# Nanobody substitutions against a Burkholderiales phage tail assembly protein

The target was a phage tail assembly protein from Burkholderiales: MAIKKGNAPKTIPAKLTIKGQGETNALNLTYRNLKSTEFKDFVESLQGKKDPFYPSVAVHIVAEWDTDYSLSIEGMQELEDERPGTLRAIIEGFHKSRQFALEKN

The starting nanobody, numbered sequentially rather than by an antibody scheme, was: QVQLAESGGGLVQPGGSLRLSCSASGGTFLIFIMGWYRQAPGKQRELVASIFMRGPPNTNYADSVKGRFTISRDNVEKRVYLEMNNLKPEDTAVYYCNALSVLGDYWGQGTQVTVSS

A model of the two together, with the target as the first chain:
Amino acid sequence: MAIKKGNAPKTIPAKLTIKGQGETNALNLTYRNLKSTEFKDFVESLQGKKDPFYPSVAVHIVAEWDTDYSLSIEGMQELEDERPGTLRAIIEGFHKSRQFALEKN
Amino acid sequence: QVQLAESGGGLVQPGGSLRLSCSASGGTFLIFIMGWYRQAPGKQRELVASIFMRGPPNTNYADSVKGRFTISRDNVEKRVYLEMNNLKPEDTAVYYCNALSVLGDYWGQGTQVTVSS
């Protein structure tokens, strides 16, 4: 399918591997495929806001996931408190999931 | 855009200590997470430690380094440090500084840490 104006996927499914606490766990989720300018503007809008920064970013970029933590500031805080490093993995996966992979010959 | 420079690697005996440093330049106000990964010969790159660069400095460590390594930051100079104590031969690796920014993630060139008797 040819690249045309406006035809990038709206969402991107991803599977994250979360290692820690002697376990290896999968987190399946769907990212919102934000334009780079939209994501930048969102991050800048968080300056001076009361809400915590990293949970706010995670809520903004995740459209759905396969866990029973709520998709909310509180759910992100609870998840990170129970499994430190999960918010980092979510945000890292957002950047990686939006990269195109070139076919090798 | 963001450029990362590591320092502080070297050769040390088991039980010894090293302090790694990483400085970031260019676009640094856009960085919100920094950390350290390592890669030993024949192994995959693994997260060692990470720290939030905005708000309170929330930290995360790999199980294998908890209690021995400490990540810290200087948010004014946009530097991160990794204090490595009680070093073991299995800590031998190239250590890479990493920064997650609004525009993506960035990597340093790496610094060698060798723990050998």
């Amino acid at each position: 399918m040819a690249i045309k104006k406006g035809n990038a996927p709206k969402t991107i499914p991803a599977k994250l591997t979360i290692k820690g606490q002697g376990e290896t766990n999968a987190l399946n989720l769907t990212y919102r495929n934000l334009k780079s300018t939209e994501f930048k503007d969102f991050v800048e809008s968080l300056q001076g806001k009361k809400d915590p920064f990293y949970p706010s970013v995670a809520v903004h970029i995740v459209a759905e996931w396969d866990t029973d933590y709520s998709l909310s500031i509180e759910g992100m805080q609870e998840l990170e408190d129970e499994r430190p490093g999960t918010l980092r993995a979510i945000i890292e996966g957002f950047h990686k999931s939006r990269q195109f992979a070139l076919e090798k010959n | 855009q963001v450029q990362l420079a590591e320092s502080g690697g070297g050769l040390v005996q088991p039980g010894g200590s090293l302090r790694l440093s990483c400085s970031a330049s260019g676009g640094t106000f856009l960085i919100f997470i920094m950390g350290w990964y390592r890669q030993a010969p024949g192994k995959q790159r693994e997260l060692v430690a990470s720290i939030f660069m905005r708000g309170p400095p929330n930290t995360n460590y790999a199980d294998s380094v908890k209690g021995r390594f400490t990540i810290s930051r200087d948010n004014v100079e946009k530097r991160v440090y990794l204090e490595m104590n009680n070093l073991k031969p299995e800590d031998t690796a190239v250590y890479y500084c990493n920064a997650l920014s609004v525009l993506g993630d960035y990597w340093g060139q790496g610094t060698q840490v060798t723990v050998s008797s």

Every structure and every conclusion about binding here comes from computation, not measurement.

## The CDR loops and the surface around target Y54

The F32T/L103Y mutation was predicted to compromise affinity severely relative to the starting design. In CDR1, F32 had nestled against target F39, F53, Y54 and I91 and made a backbone hydrogen bond to Y54, while L103 in CDR3 had no stable partner. The mutant could not be placed reliably on the target. Small, polar threonine may have suited that hydrophobic patch poorly, but the tyrosine could also have been responsible.

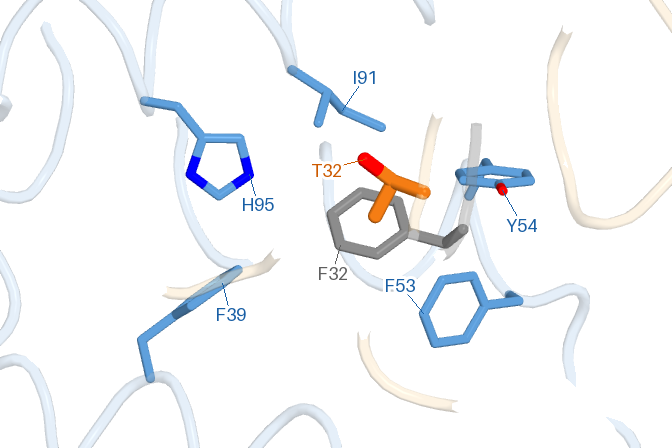
F32T near target F39, F53, Y54, I91 and H95, with the old side chain gray, the new one orange and target residues blue. Dashes in these pictures mark polar contacts in a single prediction; a bond that most other predictions lack is treated as absent in the text.

Given F52L/R54T, the binder was expected to bind far worse. Both CDR2 residues had rested on target Y54, and binder R54 also lay against target F53 and hydrogen-bonded to Y54 through its backbone. No dependable complex emerged, perhaps because the smaller side chains covered less of these aromatic rings.

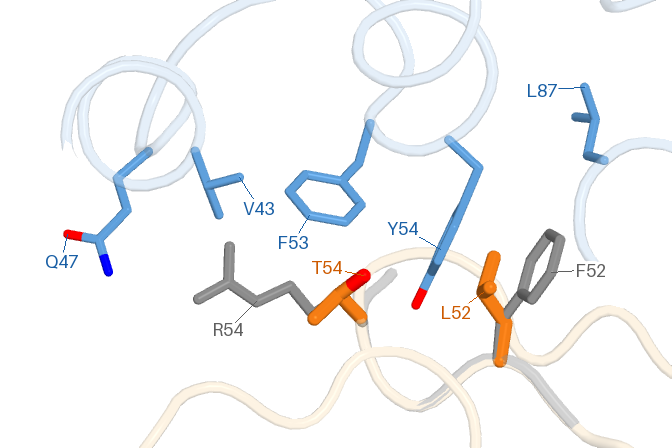
F52L/R54T laid onto the earlier pose, near target F53, Y54 and L87.

S50D/N58I, also in CDR2, was classed as strongly affinity-reducing in the prediction. S50 had only grazed target R88, and N58 had hydrogen-bonded to target E80. Isoleucine cannot make that side-chain bond, and aspartate may have been hard to bury even near an arginine, but the mutant's uncertain placement left the cause open. The starting design remained the incumbent.

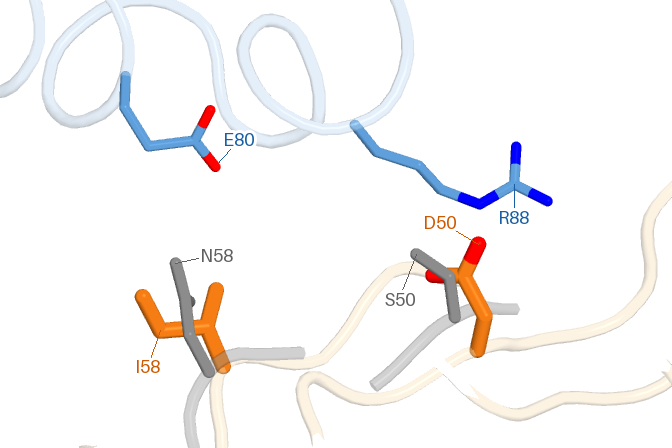
S50D/N58I with target E80 and R88.

The L103G mutation was predicted to boost affinity, and this mutant became the incumbent. The CDR3 leucine had made no lasting contact, and the glycine merely brushed target H95. So faint a contact hardly explains the gain, though glycine may have let the loop settle more comfortably.

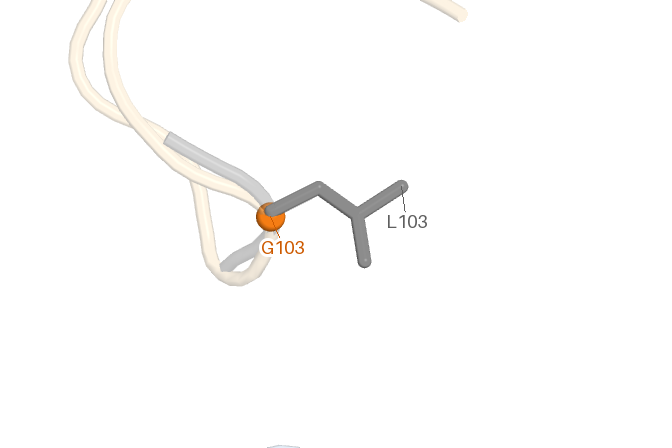
L103G, with no target residue close enough to be drawn.

With F52L/M53K, the binder was expected to bind far worse than the new incumbent. F52 had leaned on target Y54, and binder M53 had made a backbone hydrogen bond to the same residue. The mutant found no credible binding position. Since lysine retains the backbone groups, suspicion fell on its added charge or on the missing ring at position 52.

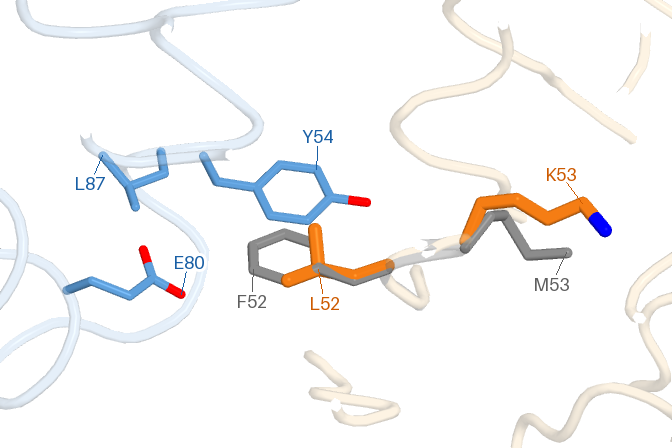
F52L/M53K laid onto the earlier pose, near target Y54, E80 and L87.

F52P came out as affinity-reducing in the prediction. Proline still touched target Y54, as phenylalanine had, but the nanobody shifted. Binder F29 gained contacts with target V43, Q47 and F53, whereas binder I33 left Y54 and framework Y37 lost its hydrogen bonds to target R88 and E92. The new contacts apparently did not repay those losses.

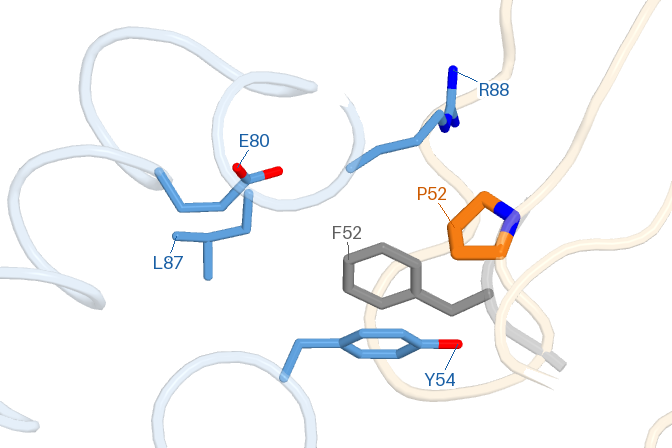
F52P with target Y54, E80, L87 and R88.

## CDR3, its neighboring loops and the target helices

The V102M/D105H mutation was predicted to compromise affinity heavily. In CDR3, V102 had fitted against target F39, K40 and V43, while D105 sat near the like-charged target E92. Histidine would remove that repulsion, yet the complex could not be modelled with confidence. The longer methionine may have crowded the valine's site, although neither substitution was tested alone.

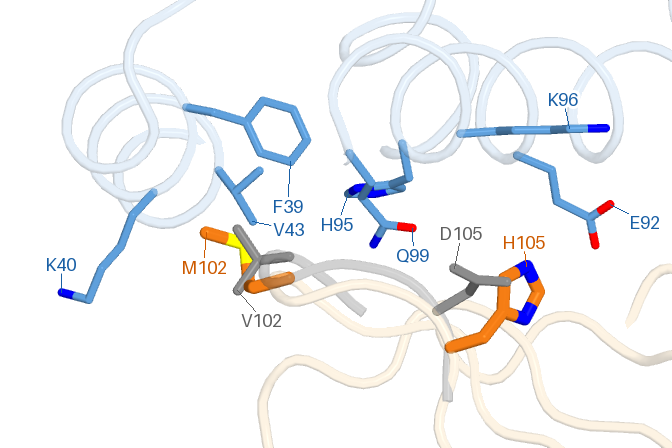
V102M/D105H near target F39, K40, V43, E92, H95 and K96.

Given F52W/S101K, the binder was expected to bind much more weakly. F52 had contacted target Y54, and S101 in CDR3 had made a backbone hydrogen bond to target H95. Both substitutions added bulk and one added charge. With no trustworthy arrangement to inspect, their effects could not be separated.

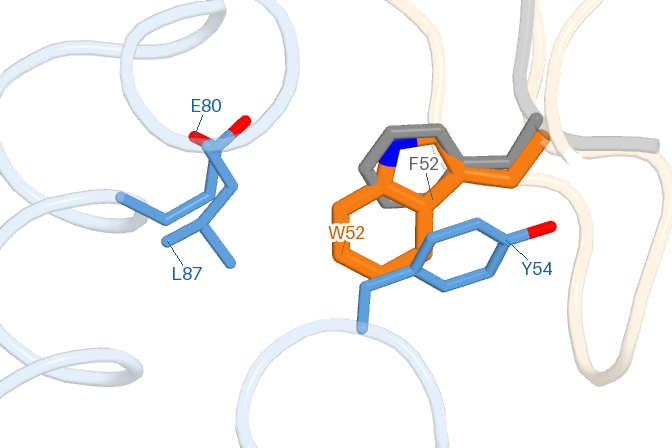
F52W with target Y54, E80 and L87.

The prediction marked S50P/V102I as strongly affinity-reducing. S50 had skimmed target R88, and V102 had occupied its site on target F39, K40 and V43. Again no convincing complex formed. Proline may have distorted the strand at the base of CDR2, or even isoleucine may have been too large at position 102.

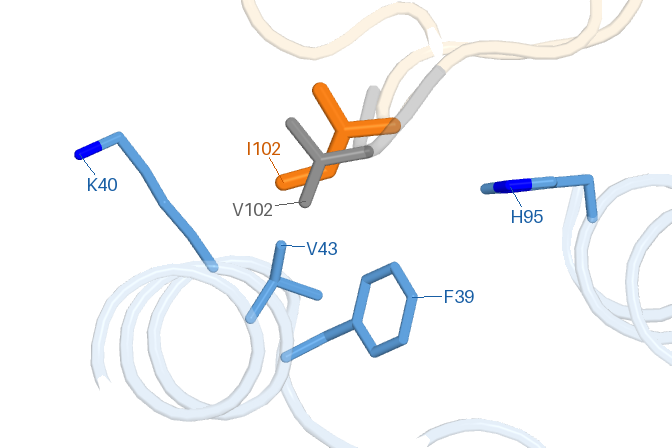
V102I with target F39, K40, V43 and H95.

The I33R/D105N mutation was predicted to weaken affinity sharply. I33 in CDR1 had lain against target Y54 and R88, and D105 near target E92. The mutant's position was unresolved. Arginine would bring a long, positive side chain beside R88, plausibly outweighing any relief from neutralizing D105.

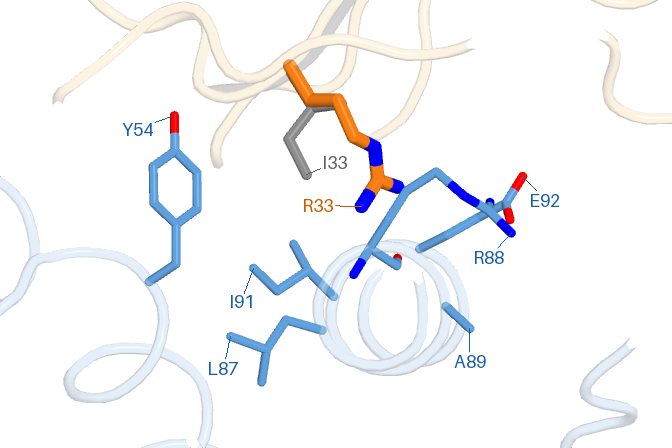
I33R laid onto the earlier pose, near target Y54, L87, R88, I91 and E92.

With F32L/D105E, the binder was expected to bind better, and this mutant replaced the incumbent. F32 had reached target F39, V43, F53, Y54 and I91. Leucine kept only the packing against F53 and the backbone hydrogen bond to Y54, so the broad aromatic contact was evidently dispensable in this setting.

E105 remained near target E92 but formed a salt bridge with target K96, presumably through glutamate's longer reach. Binder S50 also settled against target R88. The salt bridge is an appealing explanation, but the gain belonged to the pair of substitutions.

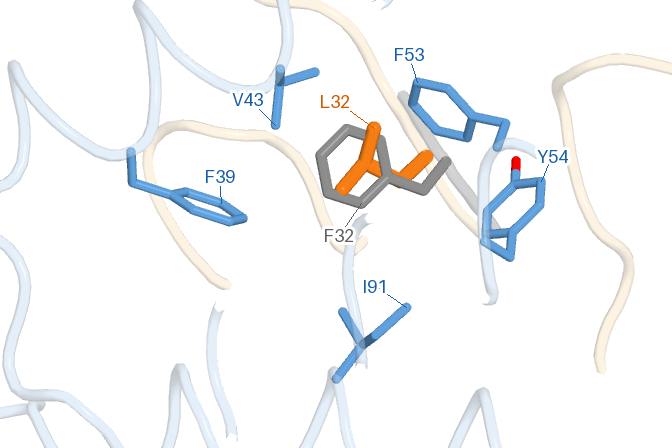
F32L with target F39, V43, F53, Y54 and I91.

## The CDR1 edge and the CDR2 face

F29D was rated affinity-neutral in the prediction, and the incumbent stayed. Neither residue held a consistent contact with the target, which probably explains why this CDR1 position tolerated so drastic a change in chemistry.

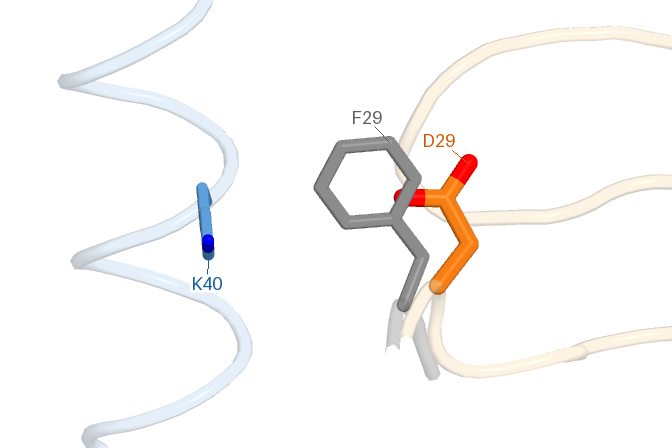
F29D near target K40.

The F52W/G55S mutation was predicted to boost affinity and was carried forward as the incumbent. F52 had contacted target Y54 and L87, and tryptophan kept both while extending to target E80. G55 had no regular partner, and serine only brushed target Y54. The gain came despite the loss of binder S50's packing with target R88 and binder N58's hydrogen bond to E80.

The wider ring plausibly covered this surface better, though serine may have contributed. The result also cast suspicion on S101K in the earlier F52W/S101K mutant, with the caveat that the background had changed.

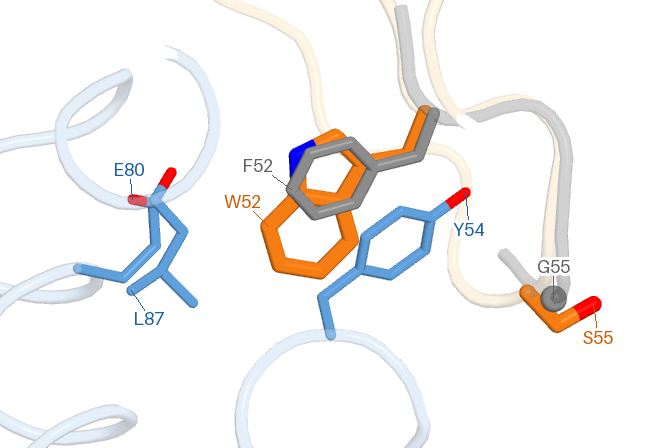
F52W/G55S with target Y54, E80 and L87.

Given W52F/L100F, the binder was expected to bind worse. Phenylalanine at position 52 kept target Y54 and L87 but exchanged E80 for R88. In CDR3, L100 had touched target E92, and F100 added H95 and K96. Binder I33 moved from target Y54 to I91, and binder S50 regained R88. In the framework, however, Y37 lost its hydrogen bond to R88 and N60 parted from target P84. The new contacts may have come at the expense of better-placed ones, and the mutant was set aside.

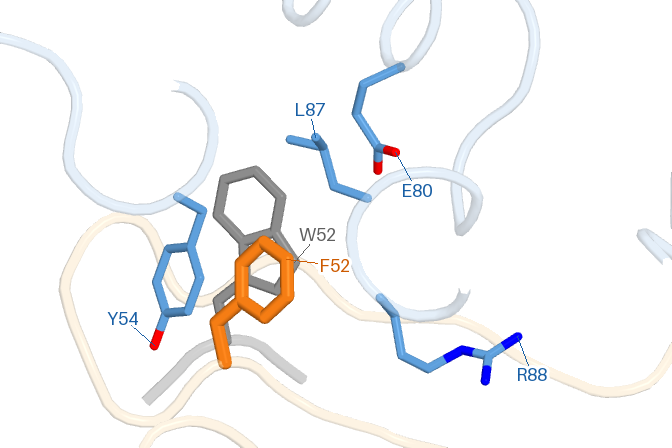
W52F with target Y54, E80, L87 and R88.

L30I/P57V was judged affinity-neutral in the prediction and was not kept. In CDR1, L30 had glanced off target V43, E44 and Q47, whereas isoleucine sat more firmly on V43. Position 57 in CDR2 stayed unengaged. Binder L100 gained target I91 while binder N60 lost target P84, changes that may have roughly cancelled.

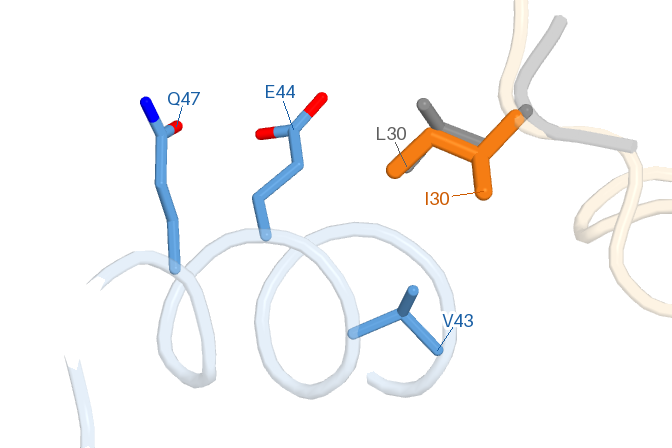
L30I with target V43, E44 and Q47.

The W52L mutation was predicted to compromise affinity severely. Tryptophan had spanned target Y54, E80 and L87, but leucine reached only Y54. Binder I33 also lost Y54, and framework L47 lost target R88. This lone substitution suggested that the ring supported neighboring contacts as well as making its own, and that F52L could have sufficed to undermine the earlier mutants containing it.

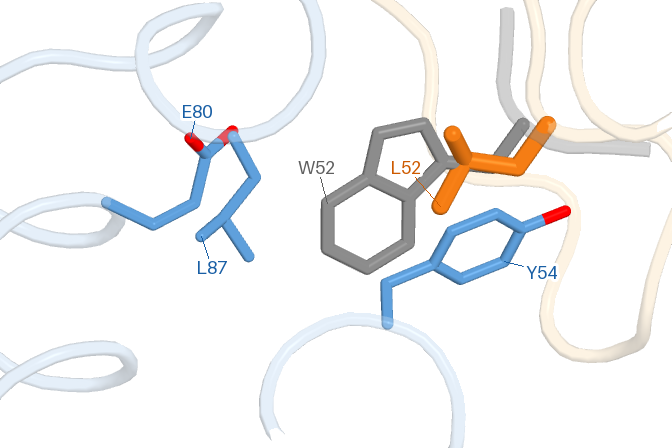
W52L with target Y54, E80 and L87.

## The interface as a whole

The best design carried F32L, F52W, G55S, L103G and D105E. It was predicted to bind far better than the starting nanobody, with a confidently modelled interface.

Its sequence was: QVQLAESGGGLVQPGGSLRLSCSASGGTFLILIMGWYRQAPGKQRELVASIWMRSPPNTNYADSVKGRFTISRDNVEKRVYLEMNNLKPEDTAVYYCNALSVGGEYWGQGTQVTVSS

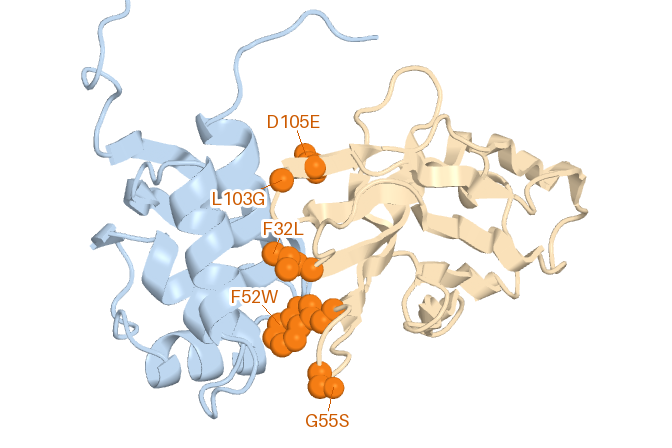
The final complex, with the target pale blue, the binder pale orange and side chains that differ from the start as orange spheres.

The predictions favored a binder organized around target F53 and Y54. Binder positions 32, 53 and 54 made backbone hydrogen bonds to Y54, while hydrophobic L32 and I33 and the long R54 side chain covered this aromatic patch. Position 52 favored an aromatic ring, with tryptophan reaching target Y54, E80 and L87 in the best design. Leucine and proline were the clearest choices to avoid there.

The framework also carried the modelled interface. Y37 supplied hydrogen bonds to target R88 and E92, L47 lay against R88, N60 met target P84 and G85, and D63 hydrogen-bonded to the backbone of target Q21 and G22. Mutants that lost Y37's bond to R88 were predicted to bind worse.

In CDR3, the favored combination was leucine at 100 against target E92, serine at 101 with its backbone bonded to target H95, a compact valine at 102, glycine at 103 and glutamate at 105 within reach of target K96. The predictions cautioned against positive charges at binder positions 33, 53 and 101 and larger side chains at 102, although each was tested only alongside another substitution. Peripheral positions 29, 30 and 57 tolerated the changes tried but offered no predicted gain.